# Minibinder mutations against ribosomal protein uS10

A glycine, the one residue without a side chain, lay exposed on a helix at the binding site of the target, small ribosomal subunit protein uS10. The starting minibinder set its own helix against that one and paired its first strand with a neighbouring target strand. All structures and changes in binding described here were predicted by a computational model, and none was observed experimentally.

Target sequence: MAFVTKLTFQSGDKAVLDRVVDDLKQFVERKGAECRGPHSDQPKQVSVPQYRTLQPGDQFSSWSYPVYTRRLEIHGADQIAREVGLKEFPDSVHLEIEVEQKKPLGHRR

Starting binder: GNYADAKIRITDEDGNRAYLERDADGRPYGVVEKDGRVVRTFPNLPLKTSRDLAAVLSLFFDALEELNQ

This is the structural model for those sequences.
């Protein structure tokens, strides 16, 4: 059966994010899966709401920090999605998983 | 870990789906659809660790396989 596993990773920690994504890409490619990406989105600026317990000296610009996004698309057996789920990711990395089983497309040599 | 907003969806070749939803309190539960209709739910799915995530994925794959015999 052919599956496409779409993974979205997000983190404010770019270095950790890139390490996690690179390690996963190498892992799935060693298993023989086709891995497209990583594709990077524009960093999303996330504004921190100012807490209204203000101090008189707290004249402030809005605080914002970047959230980085990386996407991988893995083509292979459902076993790869299961194995991705078994990997431990740092708490600073958010993960979204979408798996789609493709119609039988014929074989690949 | 950072699974509070995790999205998991599996769609089989017949268009049947198994996915996470969250109730009004934000608690994750599983939904299985066949032919666009909910045929099964899995209440109280823990989703705090990678082991929880792997268990949810396995549960969803198994549930979809049961629909196809």
């Amino acid at each position: 059966m052919a599956f496409v596993t779409k993974l979205t990773f997000q983190s404010g920690d770019k270095a950790v994010l890139d390490r996690v994504v690179d390690d996963l890409k190498q892992f799935v490619e060693r298993k023989g899966a086709e891995c497209r990406g990583p594709h990077s989105d524009q960093p999303k600026q996330v504004s921190v709401p100012q807490y209204r317990t203000l101090q008189p000296g707290d004249q402030f610009s809005s605080w914002s920090y970047p959230v980085y996004t990386r996407r991988l698309e893995i083509h292979g057996a459902d076993q790869i999605a299961r194995e991705v789920g078994l990997k431990e990711f740092p708490d600073s990395v958010h993960l979204e998983i979408e798996v789609e089983q493709k119609k039988p497309l014929g074989h690949r040599r | 870990g950072n699974y509070a907003d995790a999205k998991i969806r599996i769609t089989d070749e017949d268009g049947n789906r198994a996915y996470l939803e969250r109730d009004a309190d934000g608690r994750p539960y599983g939904v299985v659809e066949k032919d666009g209709r909910v045929v099964r739910t899995f209440p109280n799915l823990p989703l705090k660790t990678s082991r929880d995530l792997a268990a949810v994925l396995s549960l969803f794959f198994d549930a979809l396989e049961e629909l196809n015999q």

Mutations were made only in the binder. Phe3 and all residues numbered 78 or higher belonged to the target.

## The binder helix and outlying positions

The first candidate changed serine 58 to threonine, at a helix position that only grazed the target's Arg82. The mutation was predicted to be neutral. Threonine stayed just as peripheral, which suggested that its extra methyl group had little to rest on.

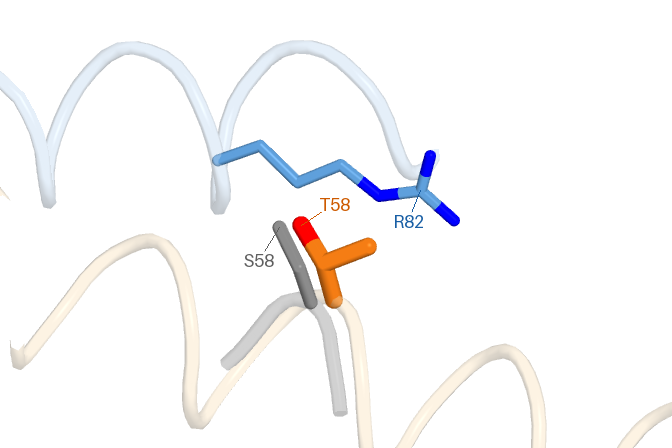
Serine 58 to threonine beside Arg82, with the old side chain gray, the new one orange and target residues blue. Only one of the repeated predictions is pictured each time, with dashes for its possible hydrogen bonds; the text follows the consensus of the predictions, so the two can differ.

Serine 50 to methionine lengthened a helix residue that lay against the target's Glu88. This candidate ranked worse than the starting design. Methionine reached Gly85, Lys87, Glu88 and Phe89, so lost contact did not explain the result.

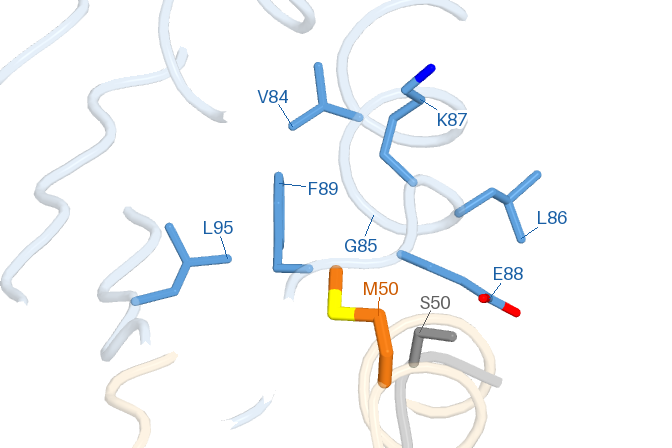
Serine 50 to methionine, with the target's Val84 to Phe89 and Leu95.

Phenylalanine 61 to arginine replaced a ring nestled among the target's Asp78, Ala81, Arg82 and Val99. Predicted affinity fell. Arginine formed a salt bridge with Asp78 but left the other partners, and the charge pair probably could not repay the loss of nonpolar packing.

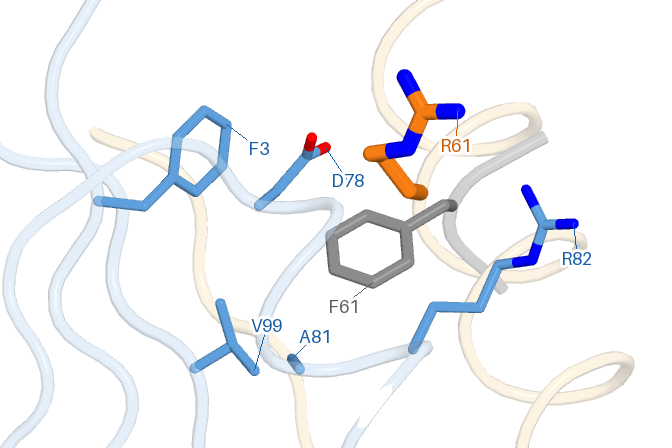
Phenylalanine 61 to arginine among the target's Phe3, Asp78, Ala81, Arg82 and Val99.

Asparagine 2 to aspartate came together with glycine 15 to asparagine. Asn2, in a loop, brushed the target's Asp91 and Val93 to Leu95, while Gly15, on the second strand, had no lasting contact. The pair left the ranking about the same. Asp2 made a backbone hydrogen bond to Asp91 without evident benefit, and Asn15 found no stable partner.

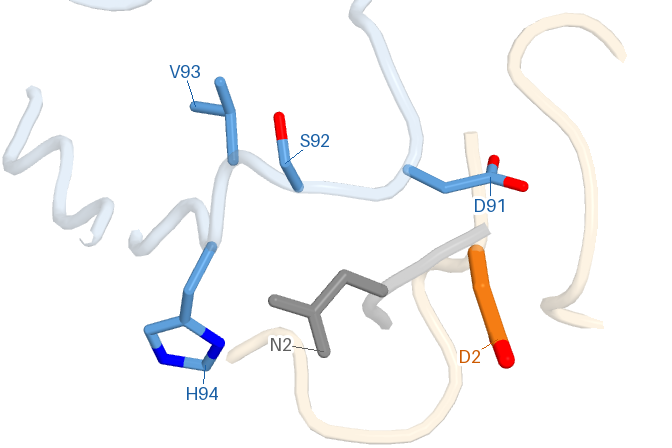
Asparagine 2 to aspartate near the target's Asp91, Ser92, Val93 and His94.

Leucine 53 to tyrosine altered a helix residue seated on the target's Gly85 and Ile97. It was predicted to be strongly deleterious. The binder could no longer be placed reliably, so there were no new contacts to interpret, although the ring may have been too large for the space. The starting design remained the best so far.

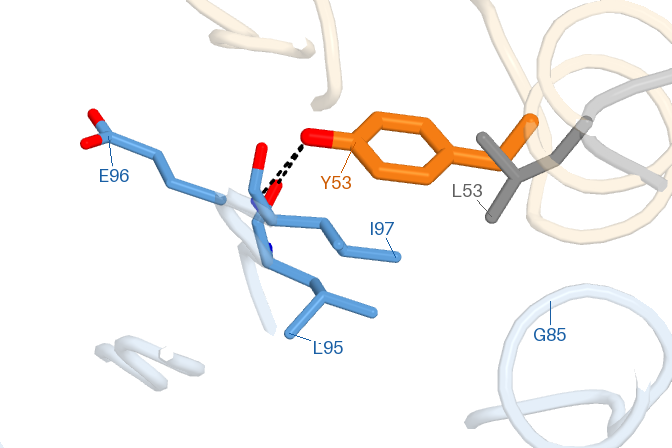
Leucine 53 to tyrosine, with the target's Gly85, Leu95, Glu96 and Ile97.

## The paired strand and its adjoining loop

In the loop after the first strand, glutamate 13 to alanine shortened a residue that touched the target's Gln101 and hydrogen-bonded to it through the backbone. The candidate outperformed the start in silico and became the best design so far. Alanine kept both interactions, and the binder's Asn2 settled against Asp91. Glutamate's charge and flexibility may have been a cost with no return.

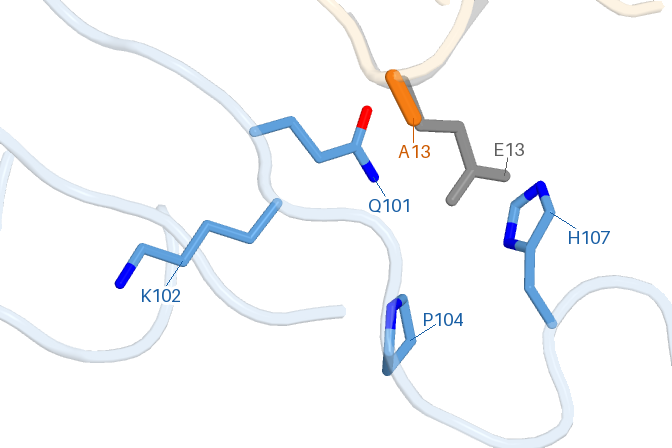
Glutamate 13 to alanine near the target's Gln101, Lys102, Pro104 and His107.

Threonine 11 to tryptophan was tried on that background, at a position whose backbone paired with the target's Val99 and Gln101. It was inferior by the score. The pairing survived, the ring lay on Glu98 and Glu100, and the binder's Arg9 also met Glu98. Covering acidic side chains with a bulky ring may have hindered their hydration.

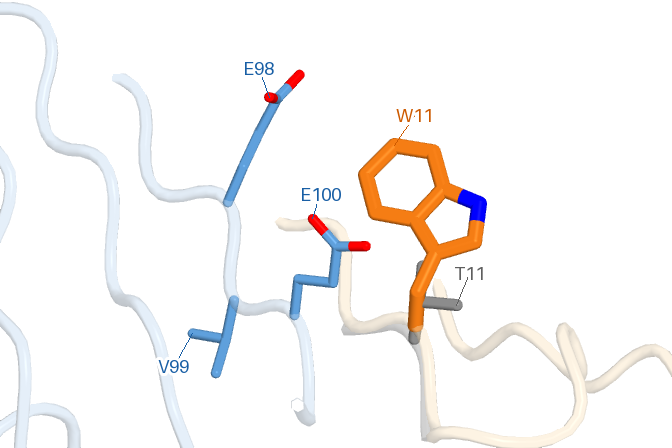
Threonine 11 to tryptophan opposite the target's Glu98, Val99 and Glu100.

## The helix face and the strand beside it

Serine 50 to glutamate replaced a residue that now touched the target's Leu86 and hydrogen-bonded to Glu88. Predicted affinity hardly moved, and serine was retained. Glu50 lay against the like-charged Glu88, a repulsion perhaps offset elsewhere, as the binder's Tyr3 met Phe89 and its Asp62 formed a salt bridge with Arg82.

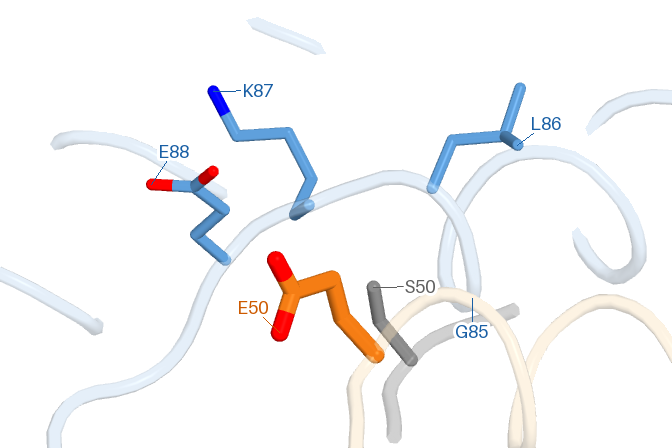
Serine 50 to glutamate beside the target's Gly85, Leu86, Lys87 and Glu88.

Leucine 57 to aspartate put a charge midway along the helix, where leucine had made only glancing contact with the target's Ala81, Gly85 and Ile97. The candidate underperformed in silico. Aspartate touched Gly85 and some contacts formed farther away, but the binder's Leu53 left Gly85 and Ile97, and its Phe61 left Asp78. A carboxylate probably unsettled this nonpolar face.

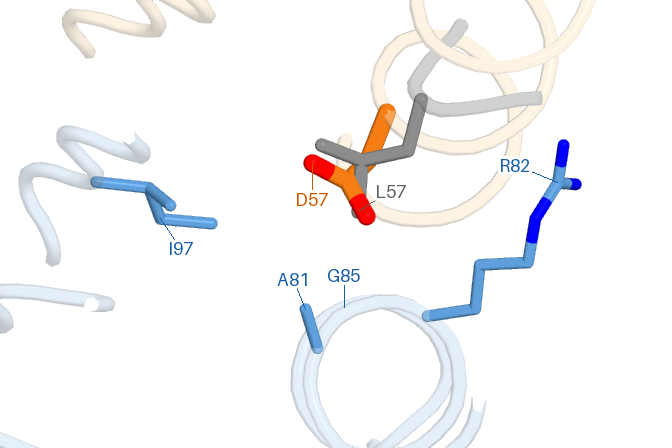
Leucine 57 to aspartate, with the target's Ala81, Arg82, Gly85 and Ile97.

Another candidate combined threonine 11 to histidine, in the strand paired with Val99 and Gln101, and serine 50 to threonine, next to Leu86 and Glu88. Together they were predicted to be deleterious. His11 kept the pairing and touched Glu100, while Thr50 rested on Lys87 and Glu88 without serine's hydrogen bond. Either mutation could have been responsible.

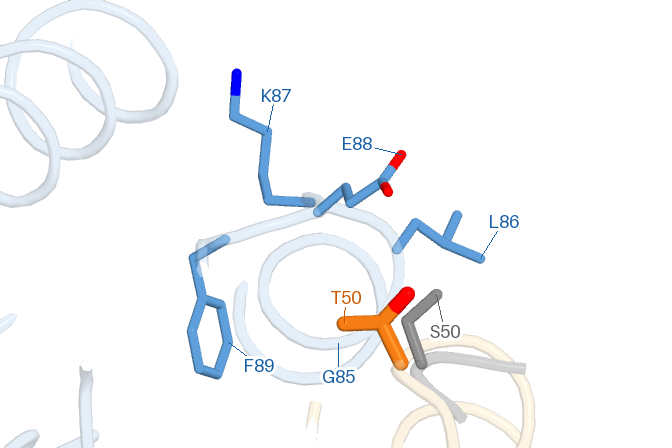
Serine 50 to threonine alongside the target's Gly85 to Phe89.

Arginine 9 to serine was coupled with leucine 57 to isoleucine. Arg9 had paired its backbone with the target's Ile97 and Val99, and Leu57 had skimmed Ala81, Gly85 and Ile97. Predicted affinity rose, and both mutations joined Ala13 in the best design so far. Ser9 preserved the pairing, and Ile57 leaned on Arg82. A better-fitting branched side chain or the removal of a long, flexible one might have helped, but neither was tested alone.

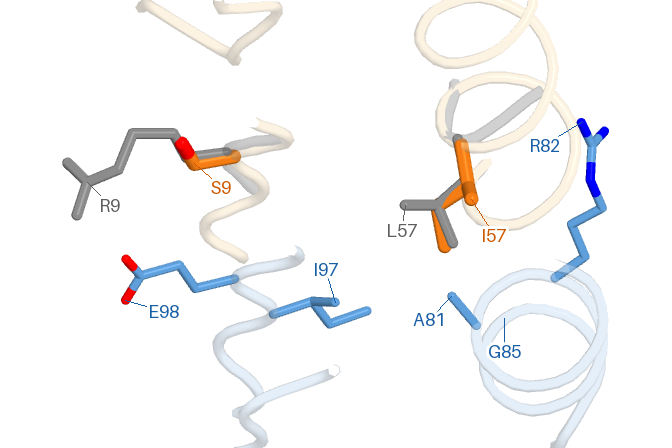
Arginine 9 to serine and leucine 57 to isoleucine, with the target's Ala81, Arg82, Gly85, Ile97 and Glu98.

Phenylalanine 61 to glutamate exchanged a ring that by then touched the target's Phe3 as well as Asp78, Ala81, Arg82 and Val99. This candidate ranked far worse. Glutamate made only a salt bridge with Arg82, and the binder's Ala13 lost its hydrogen bond to Gln101. As with arginine, an ion pair seemed a poor substitute for a ring spanning the target's helix and sheet.

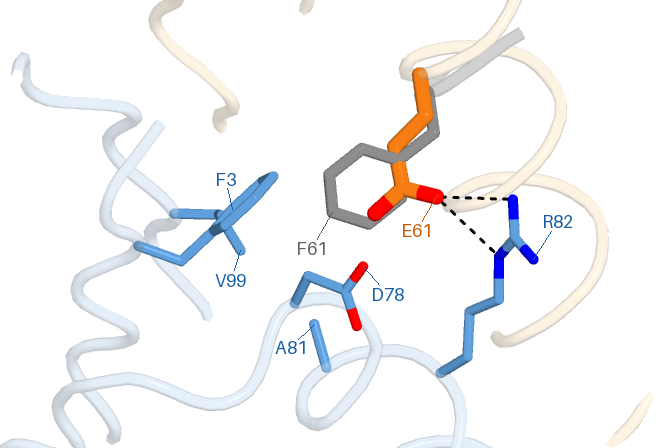
Phenylalanine 61 to glutamate among the target's Phe3, Asp78, Ala81, Arg82 and Val99.

At the end of the first strand, aspartate 12 to proline changed a residue in faint contact with the target's Gln101. Predicted affinity dropped. Proline was no more engaged, so the contacts offered no explanation, though its ring may have constrained the backbone unfavorably.

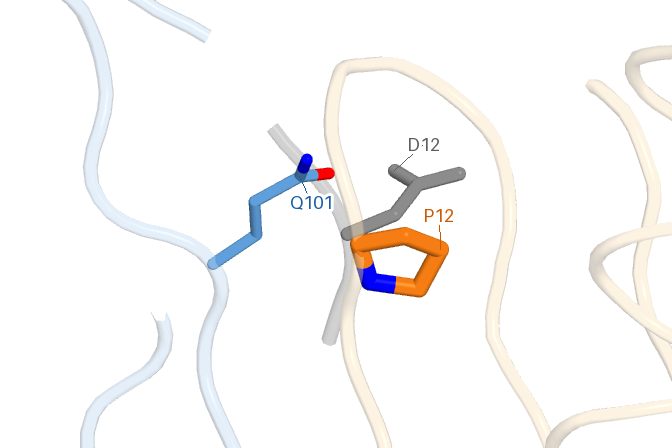
Aspartate 12 to proline near the target's Gln101.

Aspartate 12 to glutamine, again at the fringe of Gln101, was tried with serine 50 to tyrosine, where serine hydrogen-bonded to Glu88. The combination was inferior by the score. Gln12 remained marginal, and Tyr50 spread over Leu86, Lys87 and Glu88 without that bond. The result resembled the one for methionine at position 50, but the two mutations could not be separated.

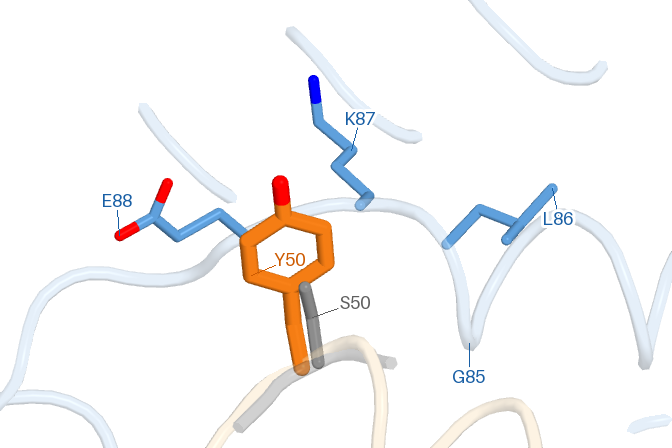
Serine 50 to tyrosine beside the target's Gly85, Leu86, Lys87 and Glu88.

Alanine 54 to tyrosine enlarged a helix residue that sat on the target's Gly85 and Leu86. The mutation was predicted to be beneficial and was carried forward. Tyrosine kept both partners and extended to Arg82, while the binder's Leu53 gained Phe89. The ring probably covered helix surface that alanine could not reach. The salt bridge from the binder's Asp62 to Arg82 also formed, but it had appeared in neutral and deleterious candidates too.

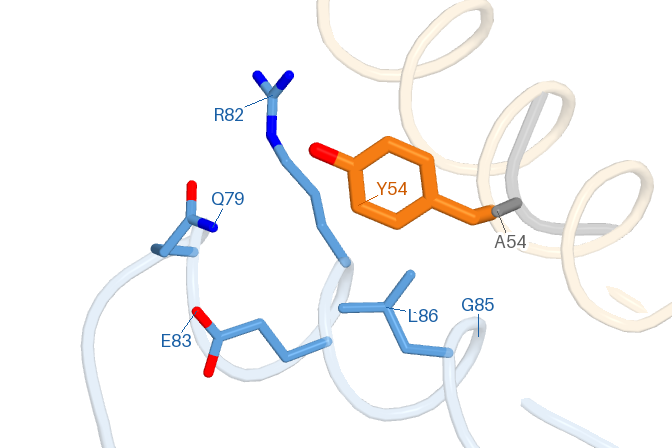
Alanine 54 to tyrosine, with the target's Gln79, Arg82, Glu83, Gly85 and Leu86.

Isoleucine 8 to histidine affected a first-strand residue that scarcely reached the target's Ile97. Predicted affinity fell sharply. Histidine touched Glu96 and hydrogen-bonded to the Ile97 backbone, but the binder's Asn2 let go of Asp91 and its Tyr3 lost a hydrogen bond to Phe89. Isoleucine may have supported the binder's own core and thereby positioned its N-terminal loop.

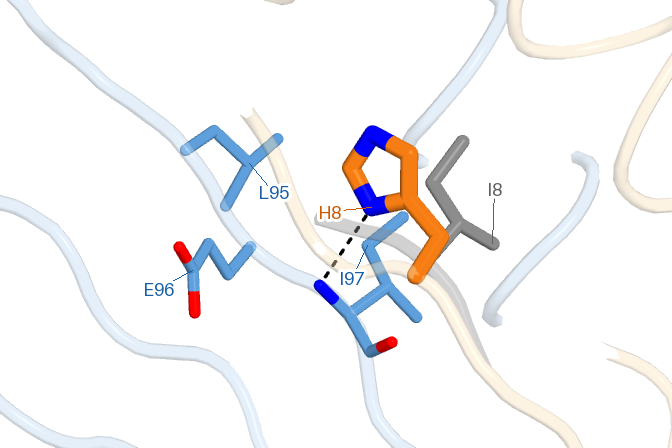
Isoleucine 8 to histidine opposite the target's Leu95, Glu96 and Ile97.

## The whole interface

The best design overall carried Ser9, Ala13, Tyr54 and Ile57. It ranked far better than the start, and its interface was predicted with confidence.

Final binder: GNYADAKISITDADGNRAYLERDADGRPYGVVEKDGRVVRTFPNLPLKTSRDLYAVISLFFDALEELNQ

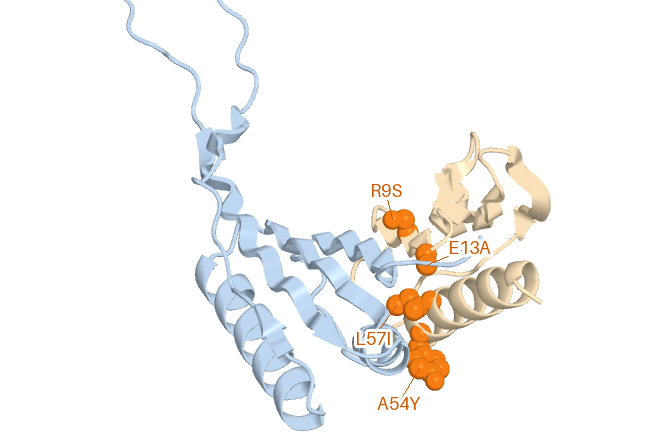
The final complex, with the target pale blue, the binder pale orange and the side chains that differ from the start as orange spheres.

The predictions favored a binder whose positions 7, 9 and 11 paired through the backbone with the target strand from Leu95 to Gln101, with an N-terminal loop reaching Phe89 and Asp91. Small side chains sufficed at 9, 11 and 13. Tryptophan at 11, proline at 12 and especially histidine in place of Ile8 were best avoided.

On the binder helix, they favored a largely nonpolar face: leucine at 53 against the target's Gly85, tyrosine at 54 across Arg82, Gly85 and Leu86, an aliphatic residue at 57, and phenylalanine at 61 between the target's helix and sheet. Nothing tried at 50 improved on serine. Charges at 57 or 61 and tyrosine at 53 were disfavored, and added contacts or salt bridges alone were no guarantee of higher predicted affinity.